# Side-chain swaps in a minibinder against a DUF5678 domain-containing protein

The target was a DUF5678 domain-containing protein.

Target sequence: MYDNNKQLERMPINLRDQILKSQISYYQGLICKHQQNVEIYLNQPVGIGEHPDVMAAIESQLDEISKAHERIEVINHYFLNR

Starting binder: MRRSARRRIRRRLVRLLRRFLRKIIKLKKDEKEEDGGEAKAFKKIIRIIIRFIVEALRRETETTLELLS

The predicted pose of the binder on its target:
């Protein structure tokens, strides 16, 4: 039976780099997705619907961008020494 | 520009964006009527800041992915 923790510890360094690359790409994709959502909210007419609700939605998207950004920063700083 | 300076600039811009959003929401709550000029300027500023952050991250990500390839 595989012990997944032992298998991960034995992985070659290039597989480690592939995992980090996948994570960075994933968070970059999240940032782009949330940026698109902000653009959609900013294109809605301001006087139609609940204006505070639109602004709260934008803030939520910015929180997601900030979170994904910080995770890329953690990978760069602590795992890639950048 | 150095990597540490880029990270610091991005974090400052995200914090500025959040502060700016909170201020606009508070101003609109205190005033029942919306100023169309302020909302338009607000949208422009948010677009500029977000595009700057995303482009900076894209460049850094491309460099990192090349290093890992």
């Amino acid at each position: 039976m595989y012990d997944n923790n032992k298998q991960l510890e034995r992985m070659p360094i290039n597989l480690r780099d592939q995992i980090l690359k996948s994570q960075i790409s994933y968070y970059q994709g999240l940032i782009c997705k949330h940026q698109q959502n902000v653009e959609i909210y900013l294109n809605q007419p301001v006087g139609i619907g609940e204006h505070p609700d639109v602004m709260a939605a934008i803030e939520s998207q910015l929180d997601e961008i900030s979170k994904a950004h910080e995770r890329i920063e953690v990978i760069n700083h602590y795992f890639l020494n950048r | 520009m150095r990597r540490s300076a880029r990270r610091r600039i991005r974090r400052r811009l995200v914090r500025l964006l959040r502060r700016f959003l909170r201020k606009i929401i508070k101003l609109k709550k205190d005033e029942k009527e919306e100023d169309g000029g302020e909302a338009k300027a607000f949208k422009k500023i948010i677009r500029i800041i977000i595009r700057f952050i995303v482009e900076a991250l894209r460049r850094e990500t491309e460099t990192t992915l090349e290093l890992l390839s």

All structures and binding changes described here are computational predictions, not observations.

## 1. Arginine 51 to threonine and valine 54 to asparagine

On the binder's second helix, Arg51 grazed target Gln35 and Glu39, while Val54 lay against target Ile31 and Gln35. This candidate's predicted binding was weaker than that of the baseline, the starting design. No reliable pose emerged. Putting a polar amide against Ile31 may have hurt, but the swaps were not separated.

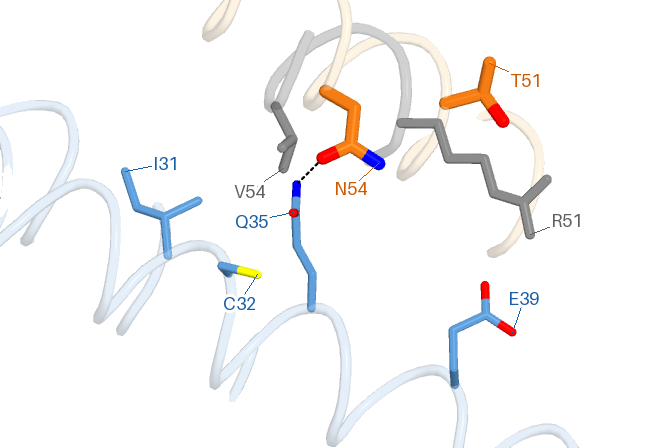
Arginine 51 to threonine and valine 54 to asparagine, with old side chains gray, new ones orange, and target Ile31, Gln35 and Glu39 blue. In every panel, a dashed line is a polar contact in that particular model; a bond that most other predictions lack is treated as absent in the text.

## 2. Lysine 28 to asparagine and leucine 68 to asparagine

Binder Lys28, on the first helix, touched target His51; Leu68, ending the second, nestled among target Asp17, Leu20, Lys21 and Leu80. The pair seemed to leave modelled affinity lower. The binder could not be placed with confidence, so losing the leucine's packing is only a plausible cause.

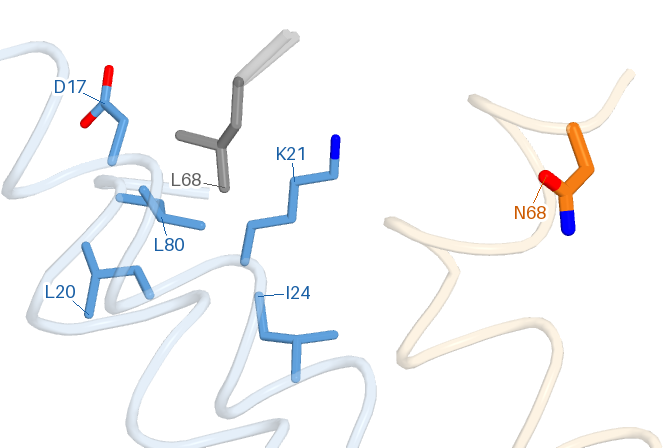
Leucine 68 to asparagine, overlaid on the earlier pose, near target Asp17, Leu20, Lys21 and Leu80.

## 3. Isoleucine 50 to methionine

Midway along the binder's second helix, Ile50 contacted target Val38 and Leu62. Grafting methionine onto the baseline left its predicted grip unchanged, and the swap was not kept. Met50 retained Val38 and exchanged Leu62 for target Gln35, apparently an even trade.

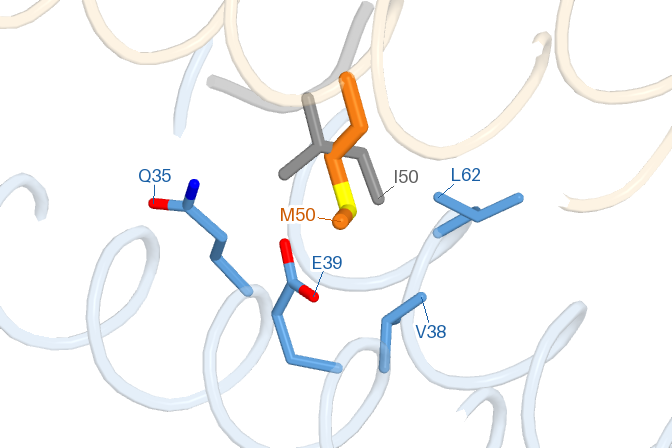
Isoleucine 50 to methionine, with target Gln35, Val38 and Leu62.

## 4. Leucine 68 to glutamate

This swap put a charge where binder Leu68 met target Asp17, Leu20, Lys21 and Leu80. Computed affinity stood below the baseline's. There was no dependable pose, but a carboxylate would probably sit badly beside leucines and an aspartate.

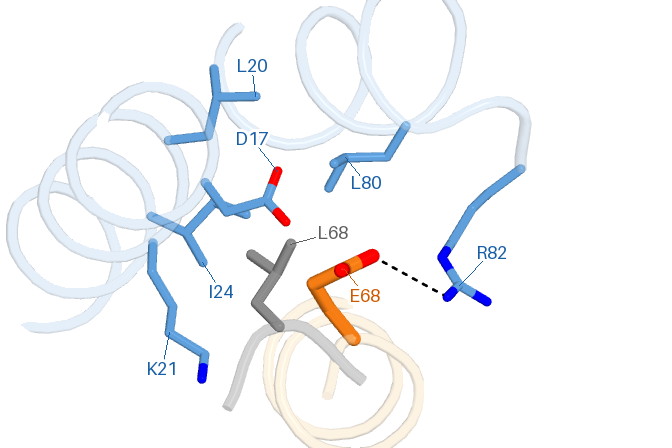
Leucine 68 to glutamate, among target Asp17, Leu20, Lys21 and Leu80.

## 5. Arginine 8 to glutamate and leucine 68 to isoleucine

Binder Arg8, on the first helix, had no steady target partner, while Leu68 occupied the patch just described. Together the swaps did not appreciably move predicted binding, and neither was kept. Glu8 also lacked a partner. Ile68 held target Asp17, Lys21 and Leu80 but lost Leu20, and binder Lys28 picked up target Gly49. Staying hydrophobic at position 68 may have sufficed in this setting.

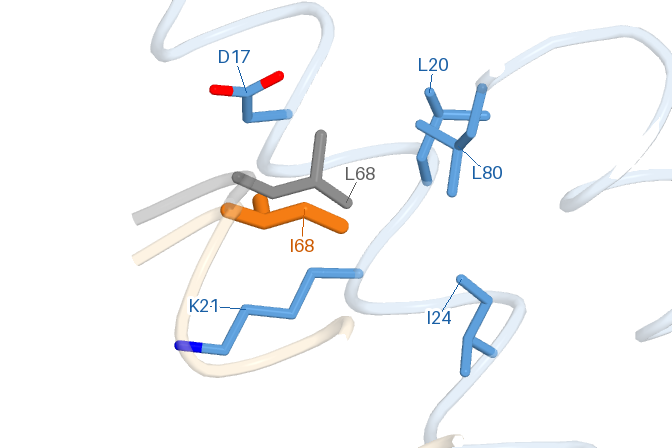
Leucine 68 to isoleucine, beside target Asp17, Leu20, Lys21 and Leu80.

## 6. Glutamate 34 to phenylalanine

Glu34 sat in the loop between the binder's helices, without a lasting target contact. This candidate's predicted binding was far stronger than the baseline's, and it became the new baseline.

Phe34 rested on target Gly49, plausibly because a glycine leaves its backbone accessible to a flat ring. Distant contacts shifted too: binder Arg10 gained a hydrogen bond to target His69, and binder Val14 and Ile25 reached target Leu62 and Ala56, respectively. Binder Arg3 left the like-charged target Arg82. The benefit may therefore have extended beyond the loop.

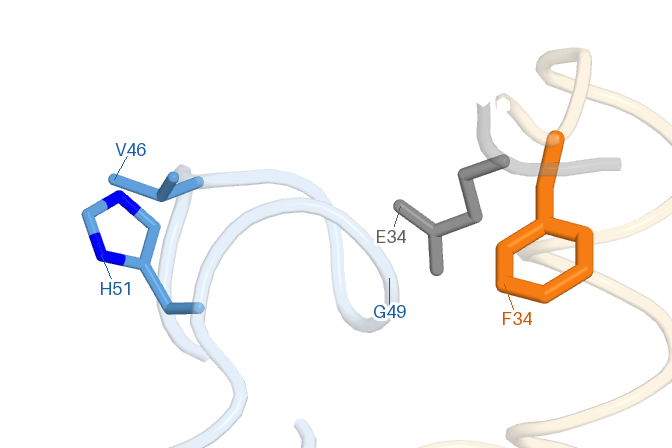
Glutamate 34 to phenylalanine, with target Val46, Gly49 and His51.

## 7. Leucine 17 to methionine

Leu17, on the binder's first helix, leaned on target Leu62. Methionine appeared to leave computed affinity lower. Met17 made no steady contact, and binder Val14 also lost Leu62, although binder Leu21 gained it. The branched leucine probably fitted this hydrophobic surface better than a flexible, linear chain.

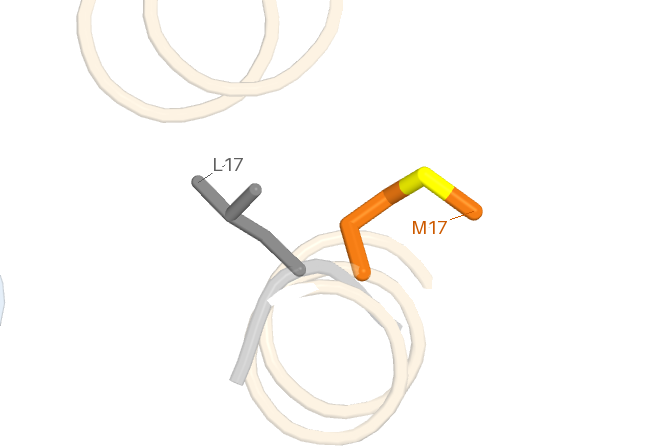
Leucine 17 to methionine, with the old binder overlaid on the new pose and no target residue near enough to draw.

## 8. Phenylalanine 34 to tyrosine and threonine 64 to phenylalanine

Binder Phe34 lay on target Gly49, and Thr64, late in the second helix, brushed target Ile24, Asn76 and Leu80. Adding both swaps to the baseline greatly loosened its predicted grip. No convincing pose was found. Either the added hydroxyl or the bulky ring at position 64 could have been responsible.

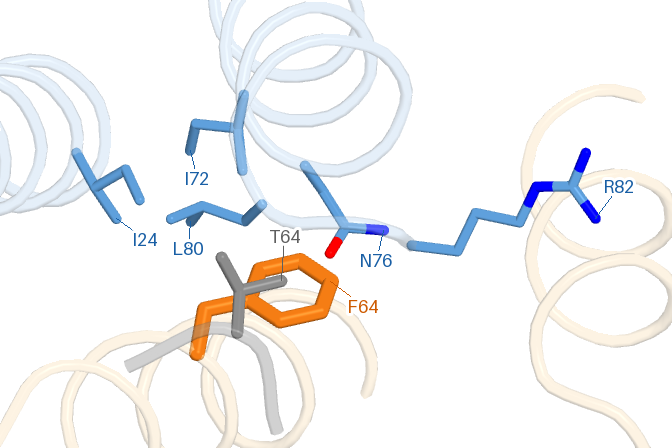
Threonine 64 to phenylalanine, near target Ile24, Asn76 and Leu80.

## 9. Phenylalanine 42 to tyrosine

Phe42, on the binder's second helix, only skimmed target Ile48. Expected affinity after the swap stood far below the baseline's. The pose was uncertain, and so slight a contact does not explain the loss. The hydroxyl may have disturbed the binder's own packing.

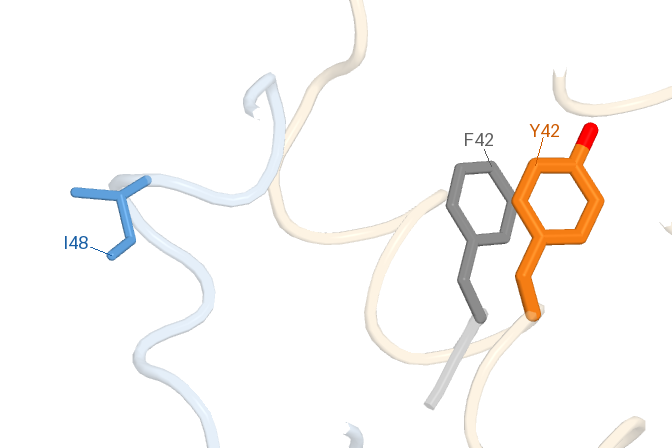
Phenylalanine 42 to tyrosine, beside target Ile48.

## 10. Leucine 21 to isoleucine and threonine 61 to isoleucine

Binder Leu21, on the first helix, contacted target Ile58 and Glu59; Thr61, on the second, contacted target Gln28. The pair greatly improved predicted binding, and both swaps joined Phe34 in the baseline.

Ile21 lay against target Met55 and Glu59, while Ile61 kept Gln28 and added target Ile72. Binder Arg3 gained a salt bridge to target Glu73 and contact with target Asn76, though it again approached target Arg82. Better hydrophobic fit is a reasonable inference, but neither swap can be credited alone.

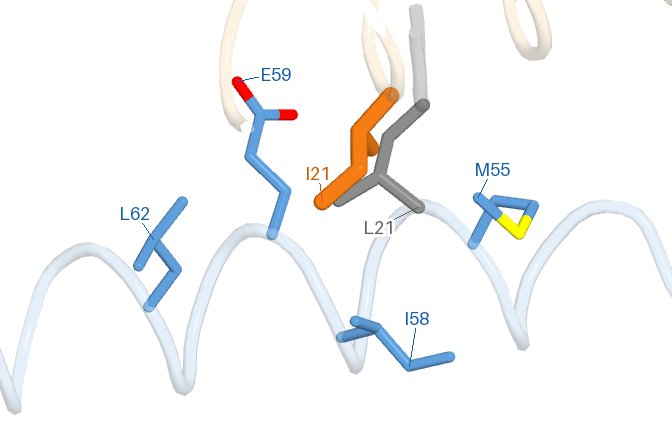
Leucine 21 to isoleucine, with target Met55, Ile58 and Glu59.

## 11. Leucine 68 to isoleucine

In this baseline, binder Leu68 touched target Asp17, Leu20 and Lys21. The isoleucine candidate's modelled binding was far weaker. Ile68 traded Leu20 for target Leu80, binder Arg3 and Arg10 lost their salt bridges to target Glu73, and binder Glu60 came near that same acid.

Candidate 5 had tolerated this swap, but on a different background and with a second change. The cost of altered branching apparently depended on the rest of the binder.

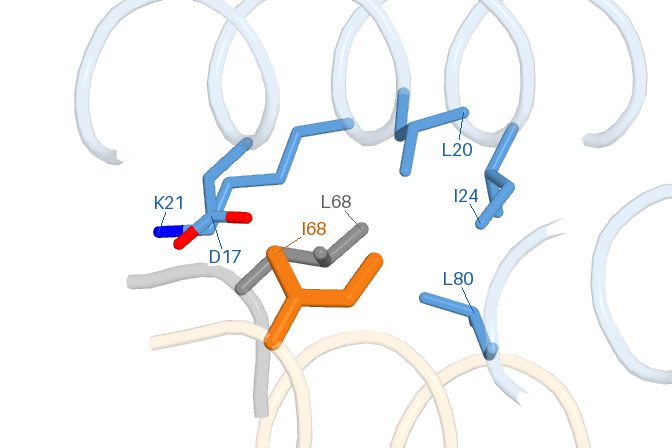
Leucine 68 to isoleucine, among target Asp17, Leu20, Lys21 and Leu80.

## 12. Arginine 7 to glutamine

Arg7, early in the binder's first helix, lay against target Glu73 and formed a salt bridge with it. Glutamine seemed to leave predicted affinity much lower. Gln7 still touched Glu73 and hydrogen-bonded to it, which suggests that the positive charge was what mattered.

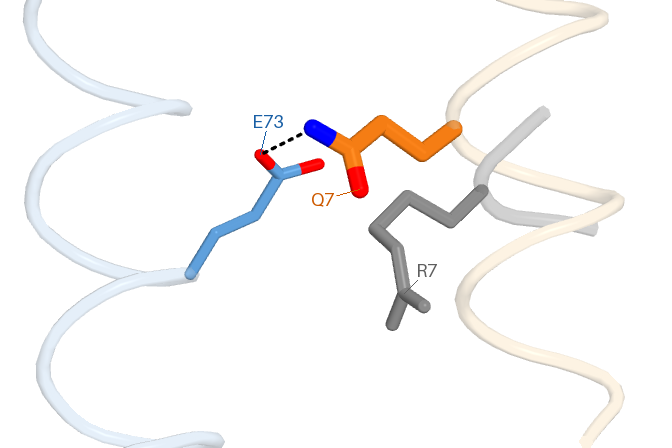
Arginine 7 to glutamine, with target Glu73.

## 13. Valine 14 to leucine and threonine 64 to isoleucine

Binder Val14, on the first helix, met target Leu62, and binder Thr64 now hydrogen-bonded to target Asn76 and Arg82. Grafting in both swaps sharply loosened the computed grip. Leu14 merely grazed target Ser66, while Ile64 touched Asn76 without either hydrogen bond. Both sites lost interactions, so this candidate alone could not apportion the cost.

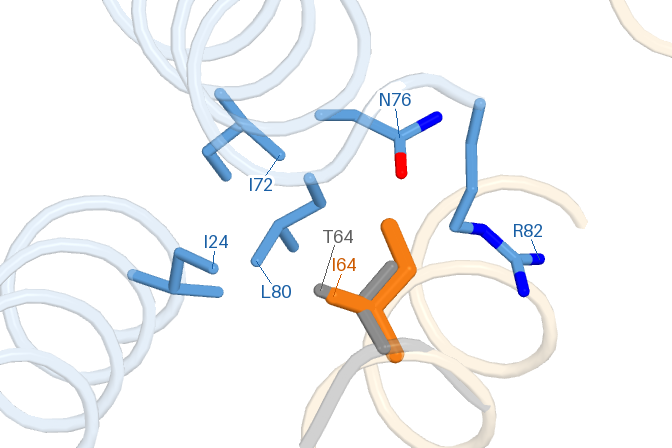
Threonine 64 to isoleucine, near target Asn76, Leu80 and Arg82.

## 14. Threonine 64 to isoleucine

Here only binder Thr64, the hydrogen-bond partner of target Asn76 and Arg82, changed. Predicted affinity stood far below the baseline's. Ile64 again touched Asn76 without bonding, binder Arg3 lost its bridge to target Glu73, and binder Arg10 its hydrogen bond to target His69. This swap was thus enough for a large loss, probably because it removed the hydroxyl. The effect of binder Leu14 remained unknown.

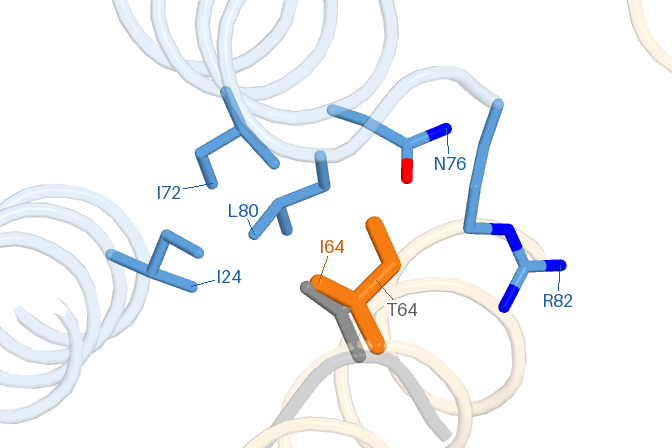
Threonine 64 to isoleucine, with target Ile24, Ile72, Asn76 and Arg82.

## 15. Leucine 67 to asparagine

Near the binder's C-terminus, Leu67 rested against target Arg82. The swap severely impaired modelled binding. No trustworthy pose resulted; perhaps the small amide could not replace leucine's nonpolar contact, or it destabilized the helix end.

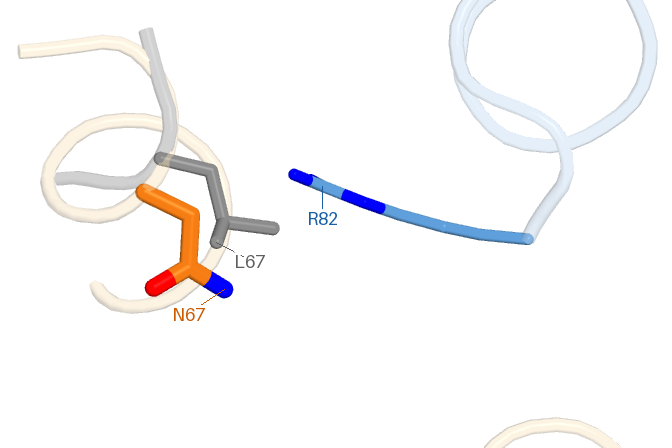
Leucine 67 to asparagine, beside target Arg82.

## 16. Isoleucine 46 to leucine and valine 54 to lysine

On the binder's second helix, Ile46 contacted target Leu42 and Met55, and Val54 contacted target Ile31 and Gln35. This candidate's expected binding was far weaker than the baseline's. Its placement was unresolved. As in candidate 1, a polar group facing Ile31 is suspect, but position 54 was never changed alone.

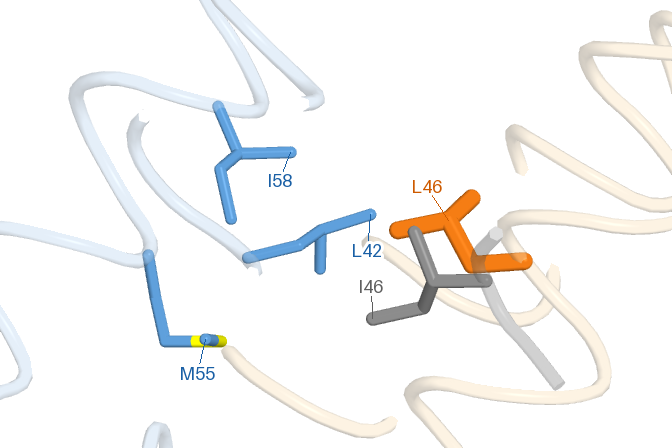
Isoleucine 46 to leucine, with target Leu42, Met55 and Ile58.

## 17. Arginine 18 to lysine

Arg18, on the binder's first helix, formed a salt bridge with target Asp63. Lysine appeared to leave predicted affinity about where it was, and the baseline stayed. Lys18 preserved the bridge and also touched target Glu59 and Leu62, while binder Arg10 lost its bridge to target Glu73. Either positive side chain seemed adequate here.

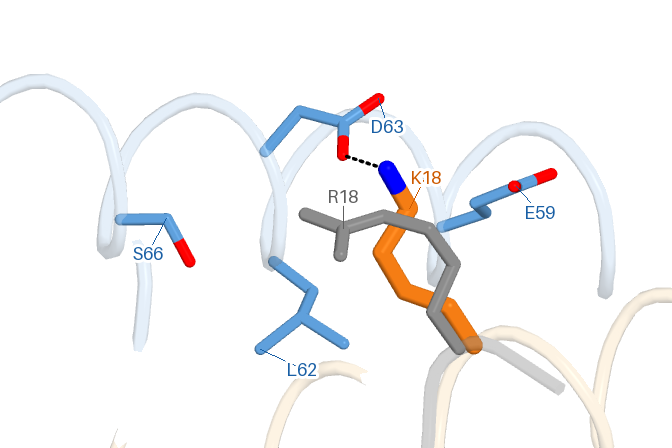
Arginine 18 to lysine, near target Glu59, Leu62 and Asp63.

## 18. Isoleucine 25 to phenylalanine and leucine 68 to methionine

Binder Ile25, on the first helix, sat against target Met55, and binder Leu68 against target Asp17, Leu20 and Lys21. Introducing both swaps greatly loosened the baseline's predicted grip. The complex could not be modelled reliably. Both replacements were hydrophobic, which points to size or shape at one or both sites.

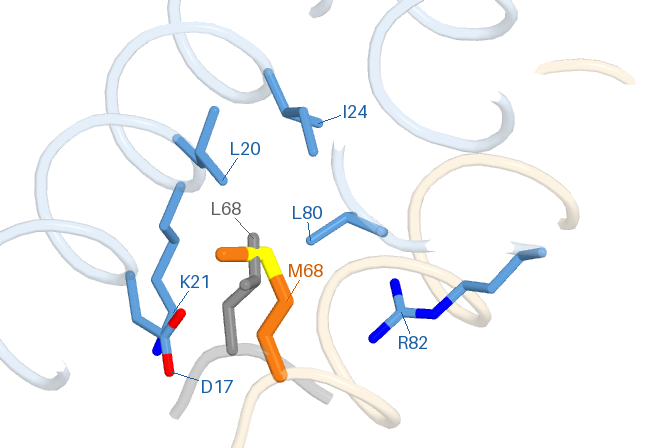
Leucine 68 to methionine, among target Asp17, Leu20 and Lys21.

## What the target wants from a binder

The best design was candidate 10, predicted to bind far better than the start, with a confidently modelled interface. It carried glutamate 34 to phenylalanine, leucine 21 to isoleucine and threonine 61 to isoleucine.

Final binder: MRRSARRRIRRRLVRLLRRFIRKIIKLKKDEKEFDGGEAKAFKKIIRIIIRFIVEALRREIETTLELLS

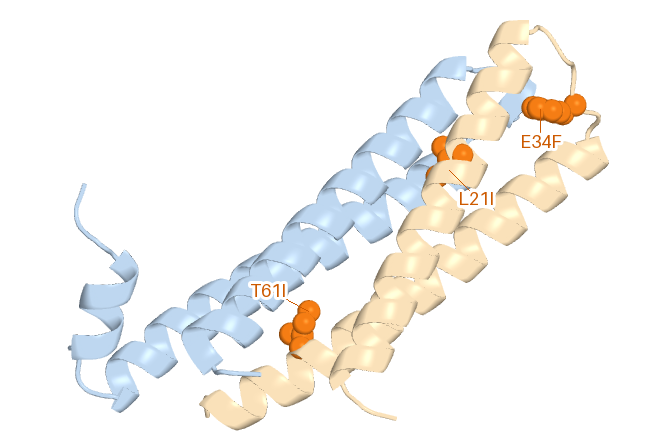
The final complex, with the target pale blue, the binder pale orange and the side chains that differ from the start as orange spheres.

The predictions favor branched hydrophobic side chains along both binder helices. Positions 14, 17, 21 and 25 covered the target surface around Met55 and Leu62, while 46, 50 and 54 followed target Leu42, Val38 and Ile31. Isoleucines at binder positions 21 and 61 were favored as a pair, and leucines at 17, 67 and 68. Phenylalanine was preferred at 42 and in the loop at 34, although neither had a steady target contact in the final model.

Around this core, the predictions favor positive binder residues facing the target's acids: arginine at 7 for target Glu73, and arginine or lysine at 18 for target Asp63. At binder position 64 they favor threonine, small and able to hydrogen-bond to target Asn76 and Arg82.

They argue against neutralizing binder position 7, making 64 hydrophobic, adding a hydroxyl at 42, or putting polar groups at 67, 68 and possibly 54. Even conservative swaps deserve caution: methionine was tolerated at 50 but not at 17, and isoleucine at 68 in only one of two settings.